User: The target is ThiS, a sulfur transfer protein from Spiribacter, and the binder is a 123-residue nanobody.

Target sequence: MTQRIELFGVLREAVGASEVSLDLEPPVTVDEVLEHLQATYPGVMPHLPRVACAVGDEMRSRQSVLAQDETLVLLPPVSGG

Starting nanobody: EVQLVESGGGLVQPGGSLRLSCAASGFTFSDHWMSWVRQAPGKGLEWIGTILDDGRTFYNPSLKSLVTISRDNSKNTLYLQMNSLRAEDTATYYCAASEGEPIPPYGFDGFYWGQGTTVTVSS

Backbone model:
């Protein structure tokens, strides 16, 4: 299984897609996914420190462990003011 | 001019329910992410949840079982339904419109805020 990630805002722009799959096998932490994501798509690196992380409709800490078939949602600050 | 006006607060008994409203004007409501935040007396701000422009919601896990956030874009209105209220839910409740999407712990910079509506849960 791969780790699925849903992307919004500047992350979507930096990656060029609204959803990606990384070659990671759950269980993995949110931090591990973010490290792999920025290695694959370096353009996200400047934004990741301020990204909120969620699964379903709940926010998750970066130490949280993702189960098989969970999609990680990354919510960046929107640009502007 | 951006305005956010909360209403619906008041006195409610423990175990009761309450629906708060937030009337918005001065911006394109349907394009904005909207949030509810509360502040209990003597406490800091506690994020309740955020609803995206497409209707998806994200909640503070500690409050998820008690609240439901919704929006009516035709009325430029944000709602907070609260159920099974407890004395610890006594607080001033604020709606906020984000120019960005700051989710705690990432701060509240760039928000437009209402003046708040007070909910008191007491017998």
């Amino acid at each position: 299984m791969t780790q699925r990630i849903e992307l919004f805002g500047v992350l979507r722009e930096a990656v060029g897609a609204s959803e990606v799959s990384l070659d990671l096998e759950p269980p993995v932490t949110v931090d591990e996914v973010l490290e792999h994501l920025q290695a694959t798509y370096p353009g996200v690196m400047p934004h990741l420190p301020r990204v909120a992380c969620a699964v379903g409709d709940e926010m998750r800490s970066r130490q949280s462990v993702l189960a098989q078939d969970e999609t990680l949602v990354l919510l960046p600050p929107v640009s502007g003011g | 001019e951006v305005q956010l006006v909360e209403s619906g607060g008041g006195l409610v008994q423990p175990g009761g329910s309450l629906r708060l409203s937030c009337a918005a004007s001065g911006f394109t409501f349907s394009d904005h992410w909207m949030s509810w935040v509360r502040q209990a007396p003597g406490k800091g701000l506690e994020w309740i949840g955020t609803i995206l422009d497409d209707g998806r919601t994200f909640y503070n896990p500690s409050l998820k079982s008690l609240v439901t956030i919704s929006r009516d874009n035709s009325k430029n209105t944000l709602y907070l339904q609260m159920n099974s209220l407890r004395a610890e839910d006594t607080a001033t409740y604020y709606c906020a419109a984000s120019e960005g999407e700051p989710i705690p712990p990432y701060g509240f910079d760039g928000f437009y805020w209402g003046q708040g509506t007070t909910v008191t849960v007491s017998s």

Where does the nanobody sit?

Model: It lies across the target's strands and neighboring loops. Numbering runs sequentially along each chain, not by an antibody scheme. Binder W33, L52 and F58 cover a hydrophobic patch formed by target F8, A54, V73 and L75. Around it, binder R56 pairs with target E6, and binder K64 with target D57 and E58. All structures and outcomes here are computed, and none is confirmed by experiment.

User: Each round builds on the best design so far, the template. What does G to F at position 100 do?

Model: Predicted affinity is essentially unchanged, so the starting design remains the template. This CDR3 glycine only grazes target V78, and phenylalanine finds no lasting contact. The ring apparently has no surface to settle against.

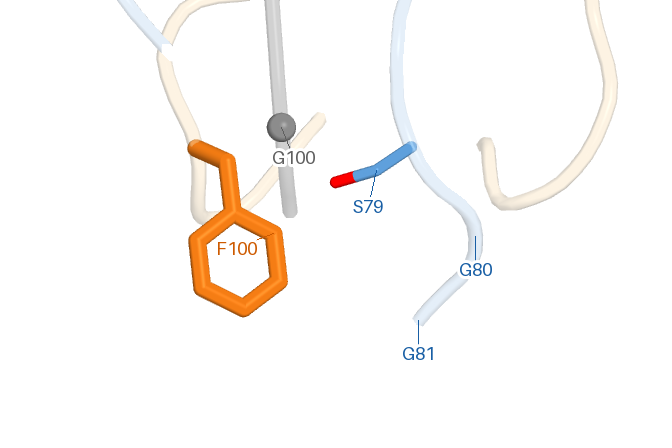
G to F at position 100 near target S79, G80 and G81, with the old binder laid onto the new pose, the old residue gray, the new one orange and the target blue. Only one of the repeated predictions is pictured each time, with dashes for its possible hydrogen bonds; some don't hold up in repeat predictions, and the text doesn't count them.

User: What about Y to P at position 59 with G to L at position 100?

Model: Predicted affinity falls, and neither is kept. In the template, Y59 of CDR2 rests against target D57 and shares a backbone hydrogen bond with it, while binder G100 skims target V78. The variant cannot be placed reliably. Proline lacks an amide hydrogen and restricts the backbone, which could disturb that pairing, but its effect is not separated from the leucine's.

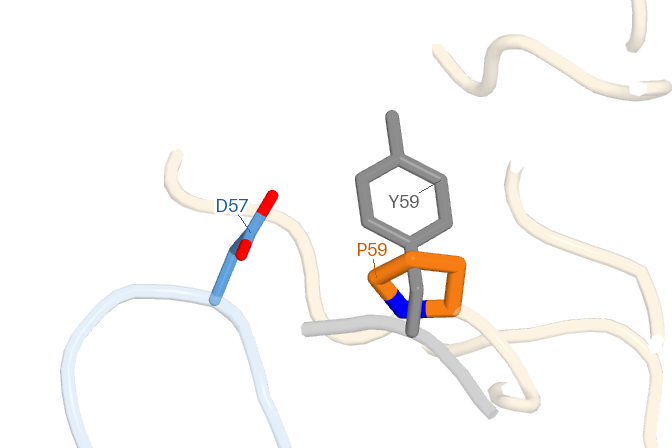
Y to P at position 59, with target D57.

User: And L to D at position 52?

Model: This substitution is computed to be unfavorable, so leucine stays. L52 in CDR2 lies against target F8, whereas the aspartate version yields no trustworthy binding geometry. A charge that prefers water probably makes a poor partner for that aromatic ring.

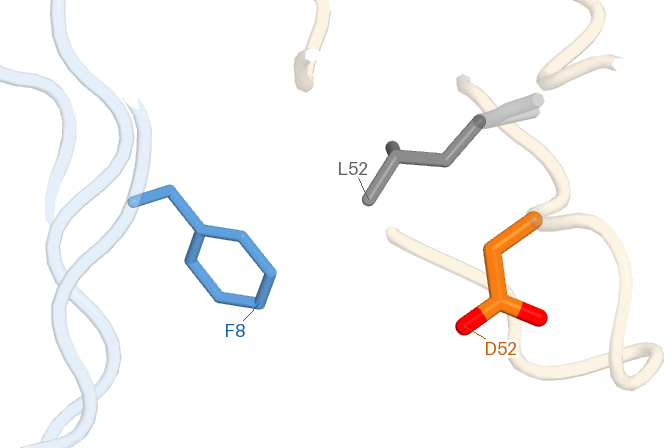
L to D at position 52, with target F8.

User: What happens with P to G at position 102 and Y to Q at position 106?

Model: Predicted affinity rises sharply, and both enter the template. In CDR3, P102 has no stable contact, while glycine lightly brushes target P76, P77 and V78. Glutamine gives up the tyrosine's packing against target V51 and A52.

Elsewhere, binder I103 gains a backbone hydrogen bond with target P76, binder F58 and P61 meet target M59, and binder Y59 lets go of target D57. A more flexible, less bulky loop may let the nanobody reseat itself, though neither substitution can be credited alone.

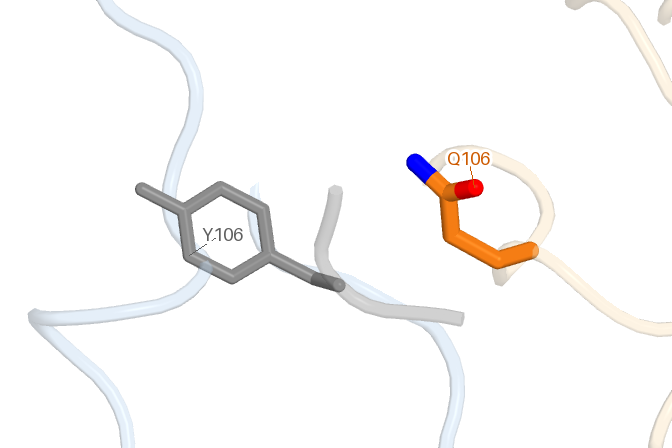
Y to Q at position 106, with the old binder laid onto the new pose and no target residue close enough to draw.

User: How about L to R at position 52 with S to N at position 98?

Model: Predicted affinity is lower, and the template stands. Arginine still contacts target F8, asparagine in CDR3 contacts target V78 as serine does, and binder Y59 regains its backbone bond to target D57. These contacts do not explain the decline, although a charge beside F8 may contribute.

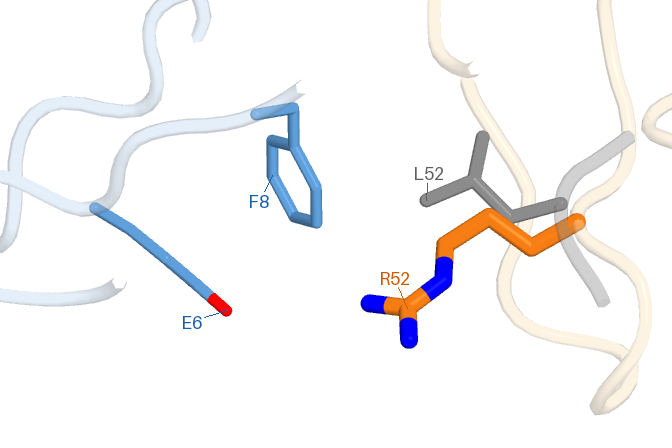
L to R at position 52, with target E6 and F8.

User: What does D to S at position 54 do?

Model: It leaves predicted affinity about level and is not carried forward. Neither side chain at this CDR2 position engages the target steadily, which may be why the charge matters little. The backbone bond from binder Y59 to target D57 returns without evident benefit.

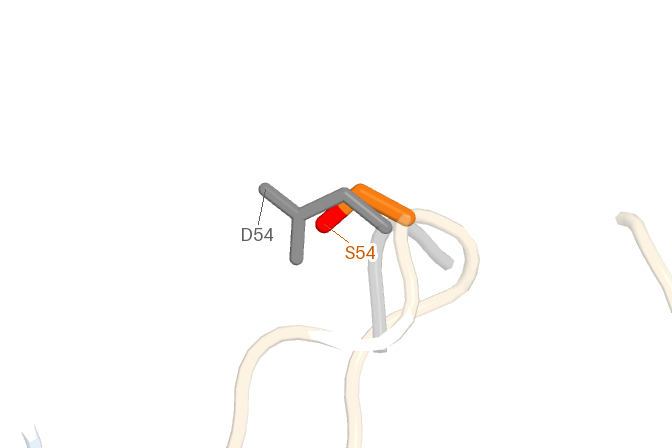
D to S at position 54, with no target residue close enough to draw.

User: And P to L at position 105?

Model: Predicted affinity is higher, so L105 joins the template. Proline in this CDR3 position only skims target R50 and V78, while leucine packs against target A52. Its longer nonpolar side chain plausibly reaches a small hydrophobic surface that proline cannot cover. Binder K64 also picks up a salt bridge with target E58.

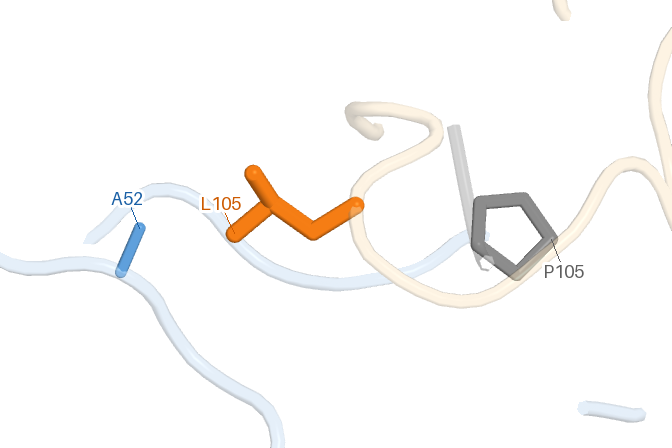
P to L at position 105 near target A52, with the old binder laid onto the new pose.

User: What about F to T at position 58?

Model: Predicted affinity falls, and F58 is retained. This CDR2 ring spans target A54, D57, M59, V73 and L75, but threonine reaches only M59 and L75. Binder Y59 gains backbone bonds with target D57 and M59, yet these apparently cannot replace the ring's broad coverage.

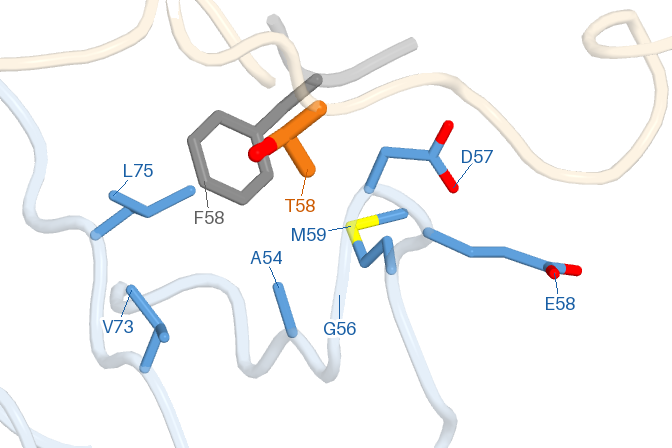
F to T at position 58, with target A54, G56, D57, E58, M59, V73 and L75.

User: How does I to T at position 103 fare?

Model: It is computed to be unfavorable, so the template keeps isoleucine. Both residues touch target L75 and form the backbone bond with target P76, and the variant adds contact between binder Q106 and target R50. With no partner lost, the cause is uncertain, but smaller, more polar threonine probably suits the nonpolar L75 less well.

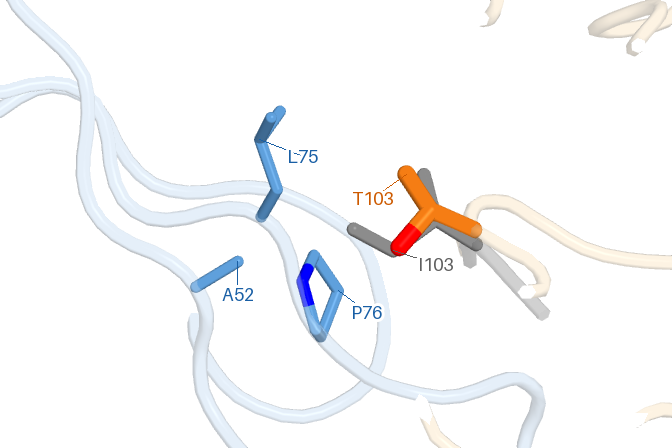
I to T at position 103, with target A52, L75 and P76.

User: What about L to F at position 52 together with R to I at position 56?

Model: Predicted affinity is lower with this pair, and both are dropped. Phenylalanine keeps the contact with target F8 and adds target L75, while isoleucine in CDR2 loses arginine's salt bridge to target E6 and finds no replacement. Binder Y59 and K64 gain contacts around target D57. The missing charge pair may outweigh these gains, but the larger ring could also be at fault.

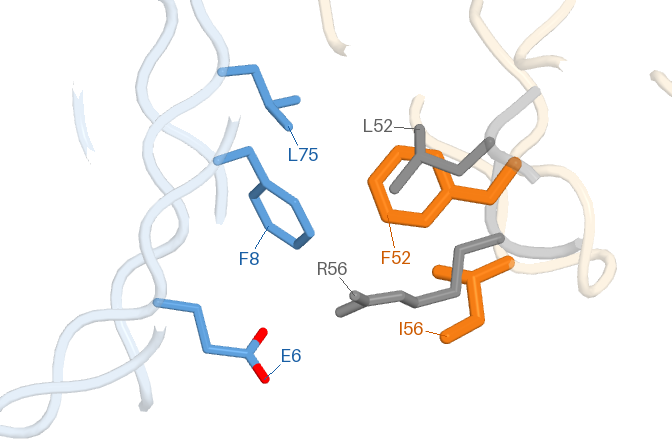
L to F at position 52 and R to I at position 56, with target E6, F8 and L75.

User: And W to H at position 33?

Model: Predicted affinity falls steeply, so W33 stays. The CDR1 tryptophan presses against target F8 and L75, whereas histidine hardly reaches F8. The smaller, more polar ring likely leaves the hydrophobic patch poorly covered, and the return of binder Y59's backbone bond does not compensate.

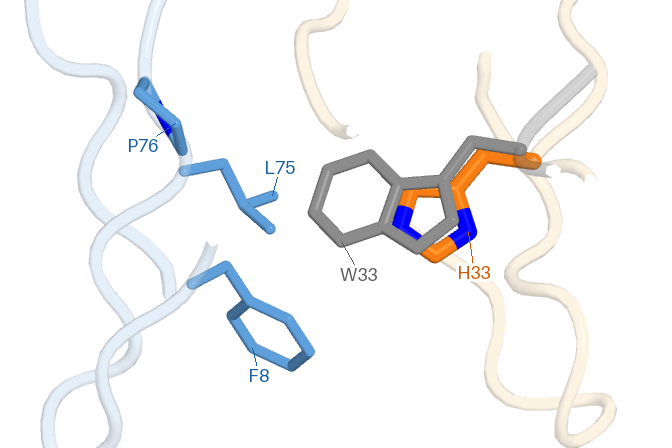
W to H at position 33, with target F8, L75 and P76.

User: What does G to M at position 110 do?

Model: Predicted affinity hardly moves, and glycine remains. Methionine turns a glancing CDR3 contact with target V78 into packing, and binder K64 gains a hydrogen bond to the backbone of target D57. Why these additions bring no net gain is not clear from the contacts.

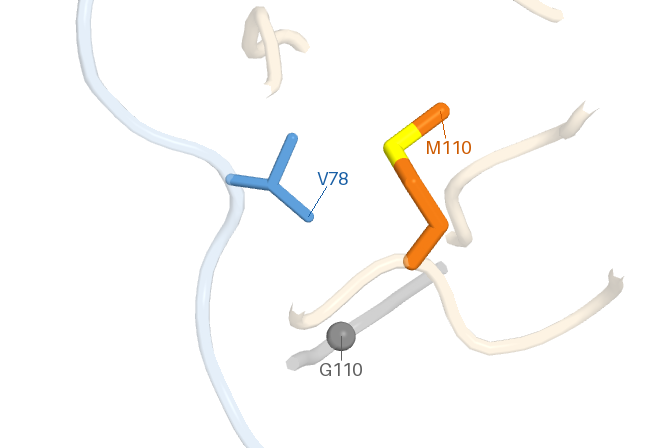
G to M at position 110, with target V78.

User: How about G to D at position 107?

Model: This substitution is computed to be favorable and becomes part of the template. The CDR3 glycine has no steady partner, but aspartate forms a salt bridge with target R50 and rests against target P77. Placing a negative charge within reach of that arginine is the likely source of the gain.

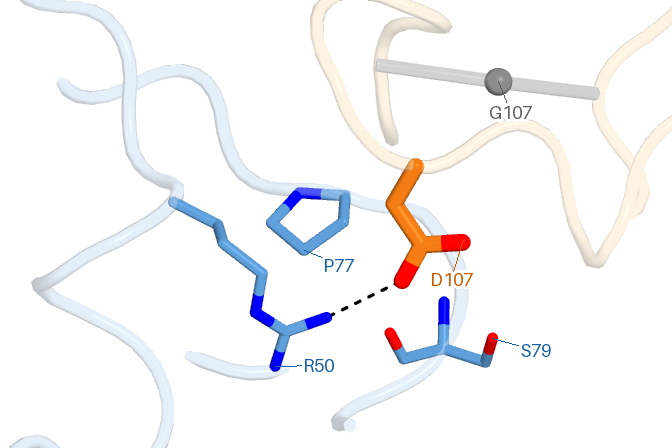
G to D at position 107, with target R50, P77 and S79.

User: And G to Y at position 110?

Model: Predicted affinity falls, leaving the template as it is. Tyrosine lies along target V78, S79 and G80, where glycine only grazes V78, so more contact is not necessarily better. Since methionine is tolerated on the previous template, the cost may come from fitting a rigid, bulky ring beside the target's tail.

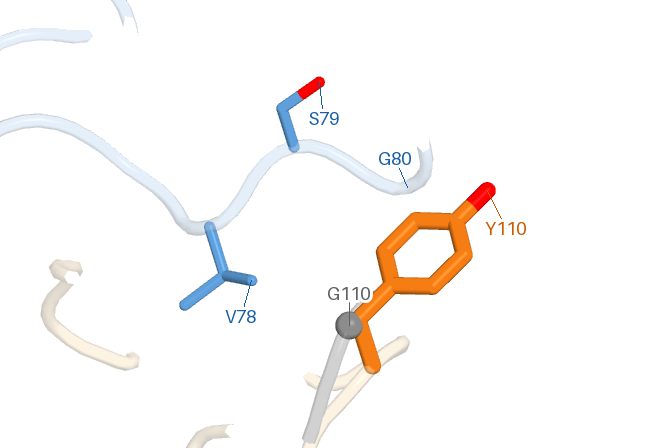
G to Y at position 110, with target V78, S79 and G80.

User: What about D to W at position 109?

Model: Predicted affinity stays about the same, and the substitution is not adopted. Both residues at this CDR3 position make only marginal contact with target V78, though binder D107 adds packing against target R50. The position seems too peripheral for size or charge to count for much.

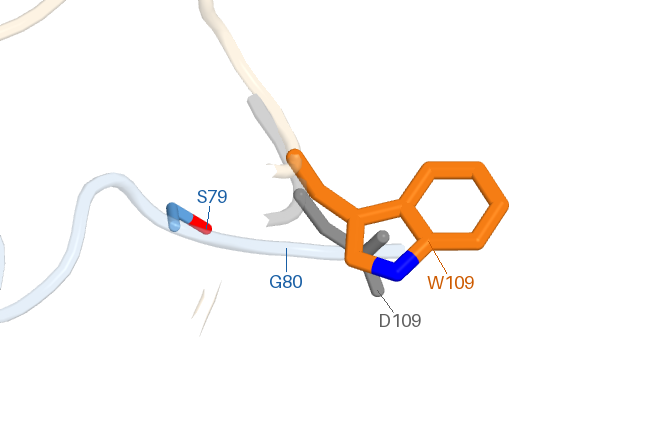
D to W at position 109, with target S79 and G80.

User: How does G to Y at position 102 fare?

Model: Predicted affinity is lower, so G102 is kept. Tyrosine replaces glycine's light touch with packing against target P76, V78 and S79, and binder Y59 re-engages target D57. Meanwhile, binder D107 shifts from target P77 to V78, suggesting that bulk here displaces the loop from a better arrangement.

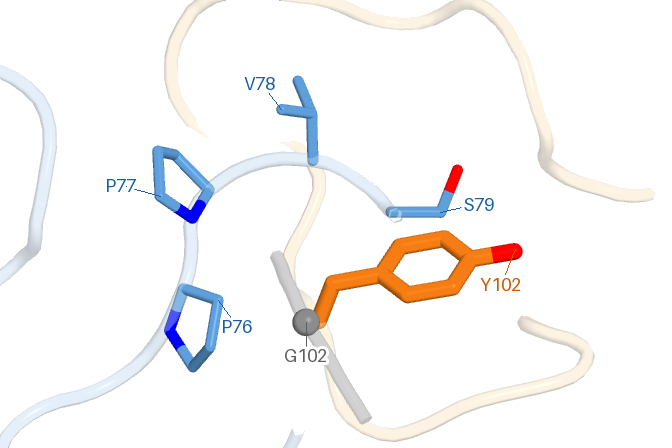
G to Y at position 102, with target P76, P77, V78 and S79.

User: What does E to Q at position 101 do?

Model: There is little change in predicted affinity, and E101 remains. This CDR3 glutamate contacts target F8, hydrogen bonds to the backbone of G9 and forms a salt bridge with R12. Glutamine preserves all but the salt bridge, while binder S98 gains contact with target V78. That charge pair thus appears dispensable.

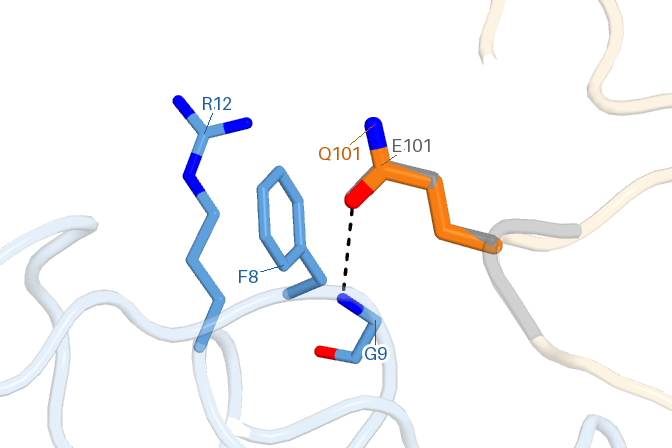
E to Q at position 101, with target F8, G9 and R12.

User: And G to Y at position 102 combined with F to L at position 111?

Model: Predicted affinity is far lower, and neither is kept. Tyrosine presses on target P76, P77 and V78, which glycine only brushes, and binder D107 again loses target P77. Leucine in CDR3 contacts target V78, as phenylalanine does. The fall exceeds that with tyrosine alone, suggesting that the F111 ring matters, at least alongside Y102.

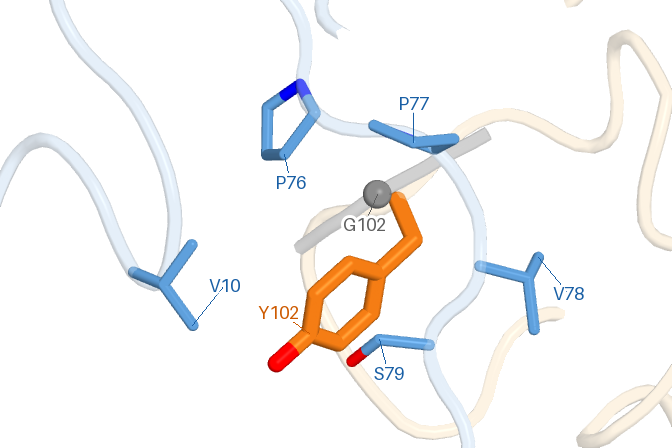
G to Y at position 102, with target V10, P76, P77, V78 and S79.

User: Which design comes out best overall?

Model: It is the template carrying P to G at position 102, P to L at position 105, Y to Q at position 106 and G to D at position 107. Its predicted affinity is far higher than the starting design's, and its interface is modelled with confidence.

Final sequence: EVQLVESGGGLVQPGGSLRLSCAASGFTFSDHWMSWVRQAPGKGLEWIGTILDDGRTFYNPSLKSLVTISRDNSKNTLYLQMNSLRAEDTATYYCAASEGEGIPLQDFDGFYWGQGTTVTVSS

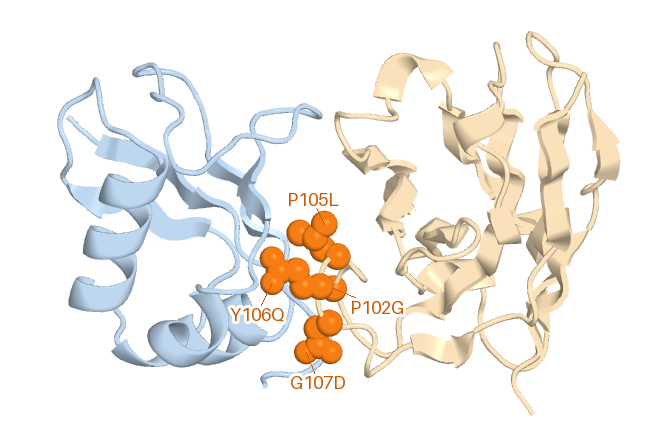
The whole final complex, with the target pale blue, the binder pale orange and side chains that differ from the start as orange spheres.

User: What does this target want from a binder?

Model: The predictions favor broad nonpolar coverage of the patch around target F8 and L75, with large aromatics at binder positions 33 and 58, leucine at 52 and isoleucine at 103. Binder L105 extends that coverage to target A52, and binder F111 covers target V78.

At the rim, they favor aspartate at 107 facing target R50, and possibly arginine at 56 facing target E6, while the charge at 101 seems optional. Glycine at 102 with glutamine at 106 is favored as a pair, perhaps because it lets the CDR3 backbone bond with target P76.

They disfavor smaller polar or charged residues on the hydrophobic patch, and tyrosine at 102 or 110 beside the target's tail, even where it adds contact.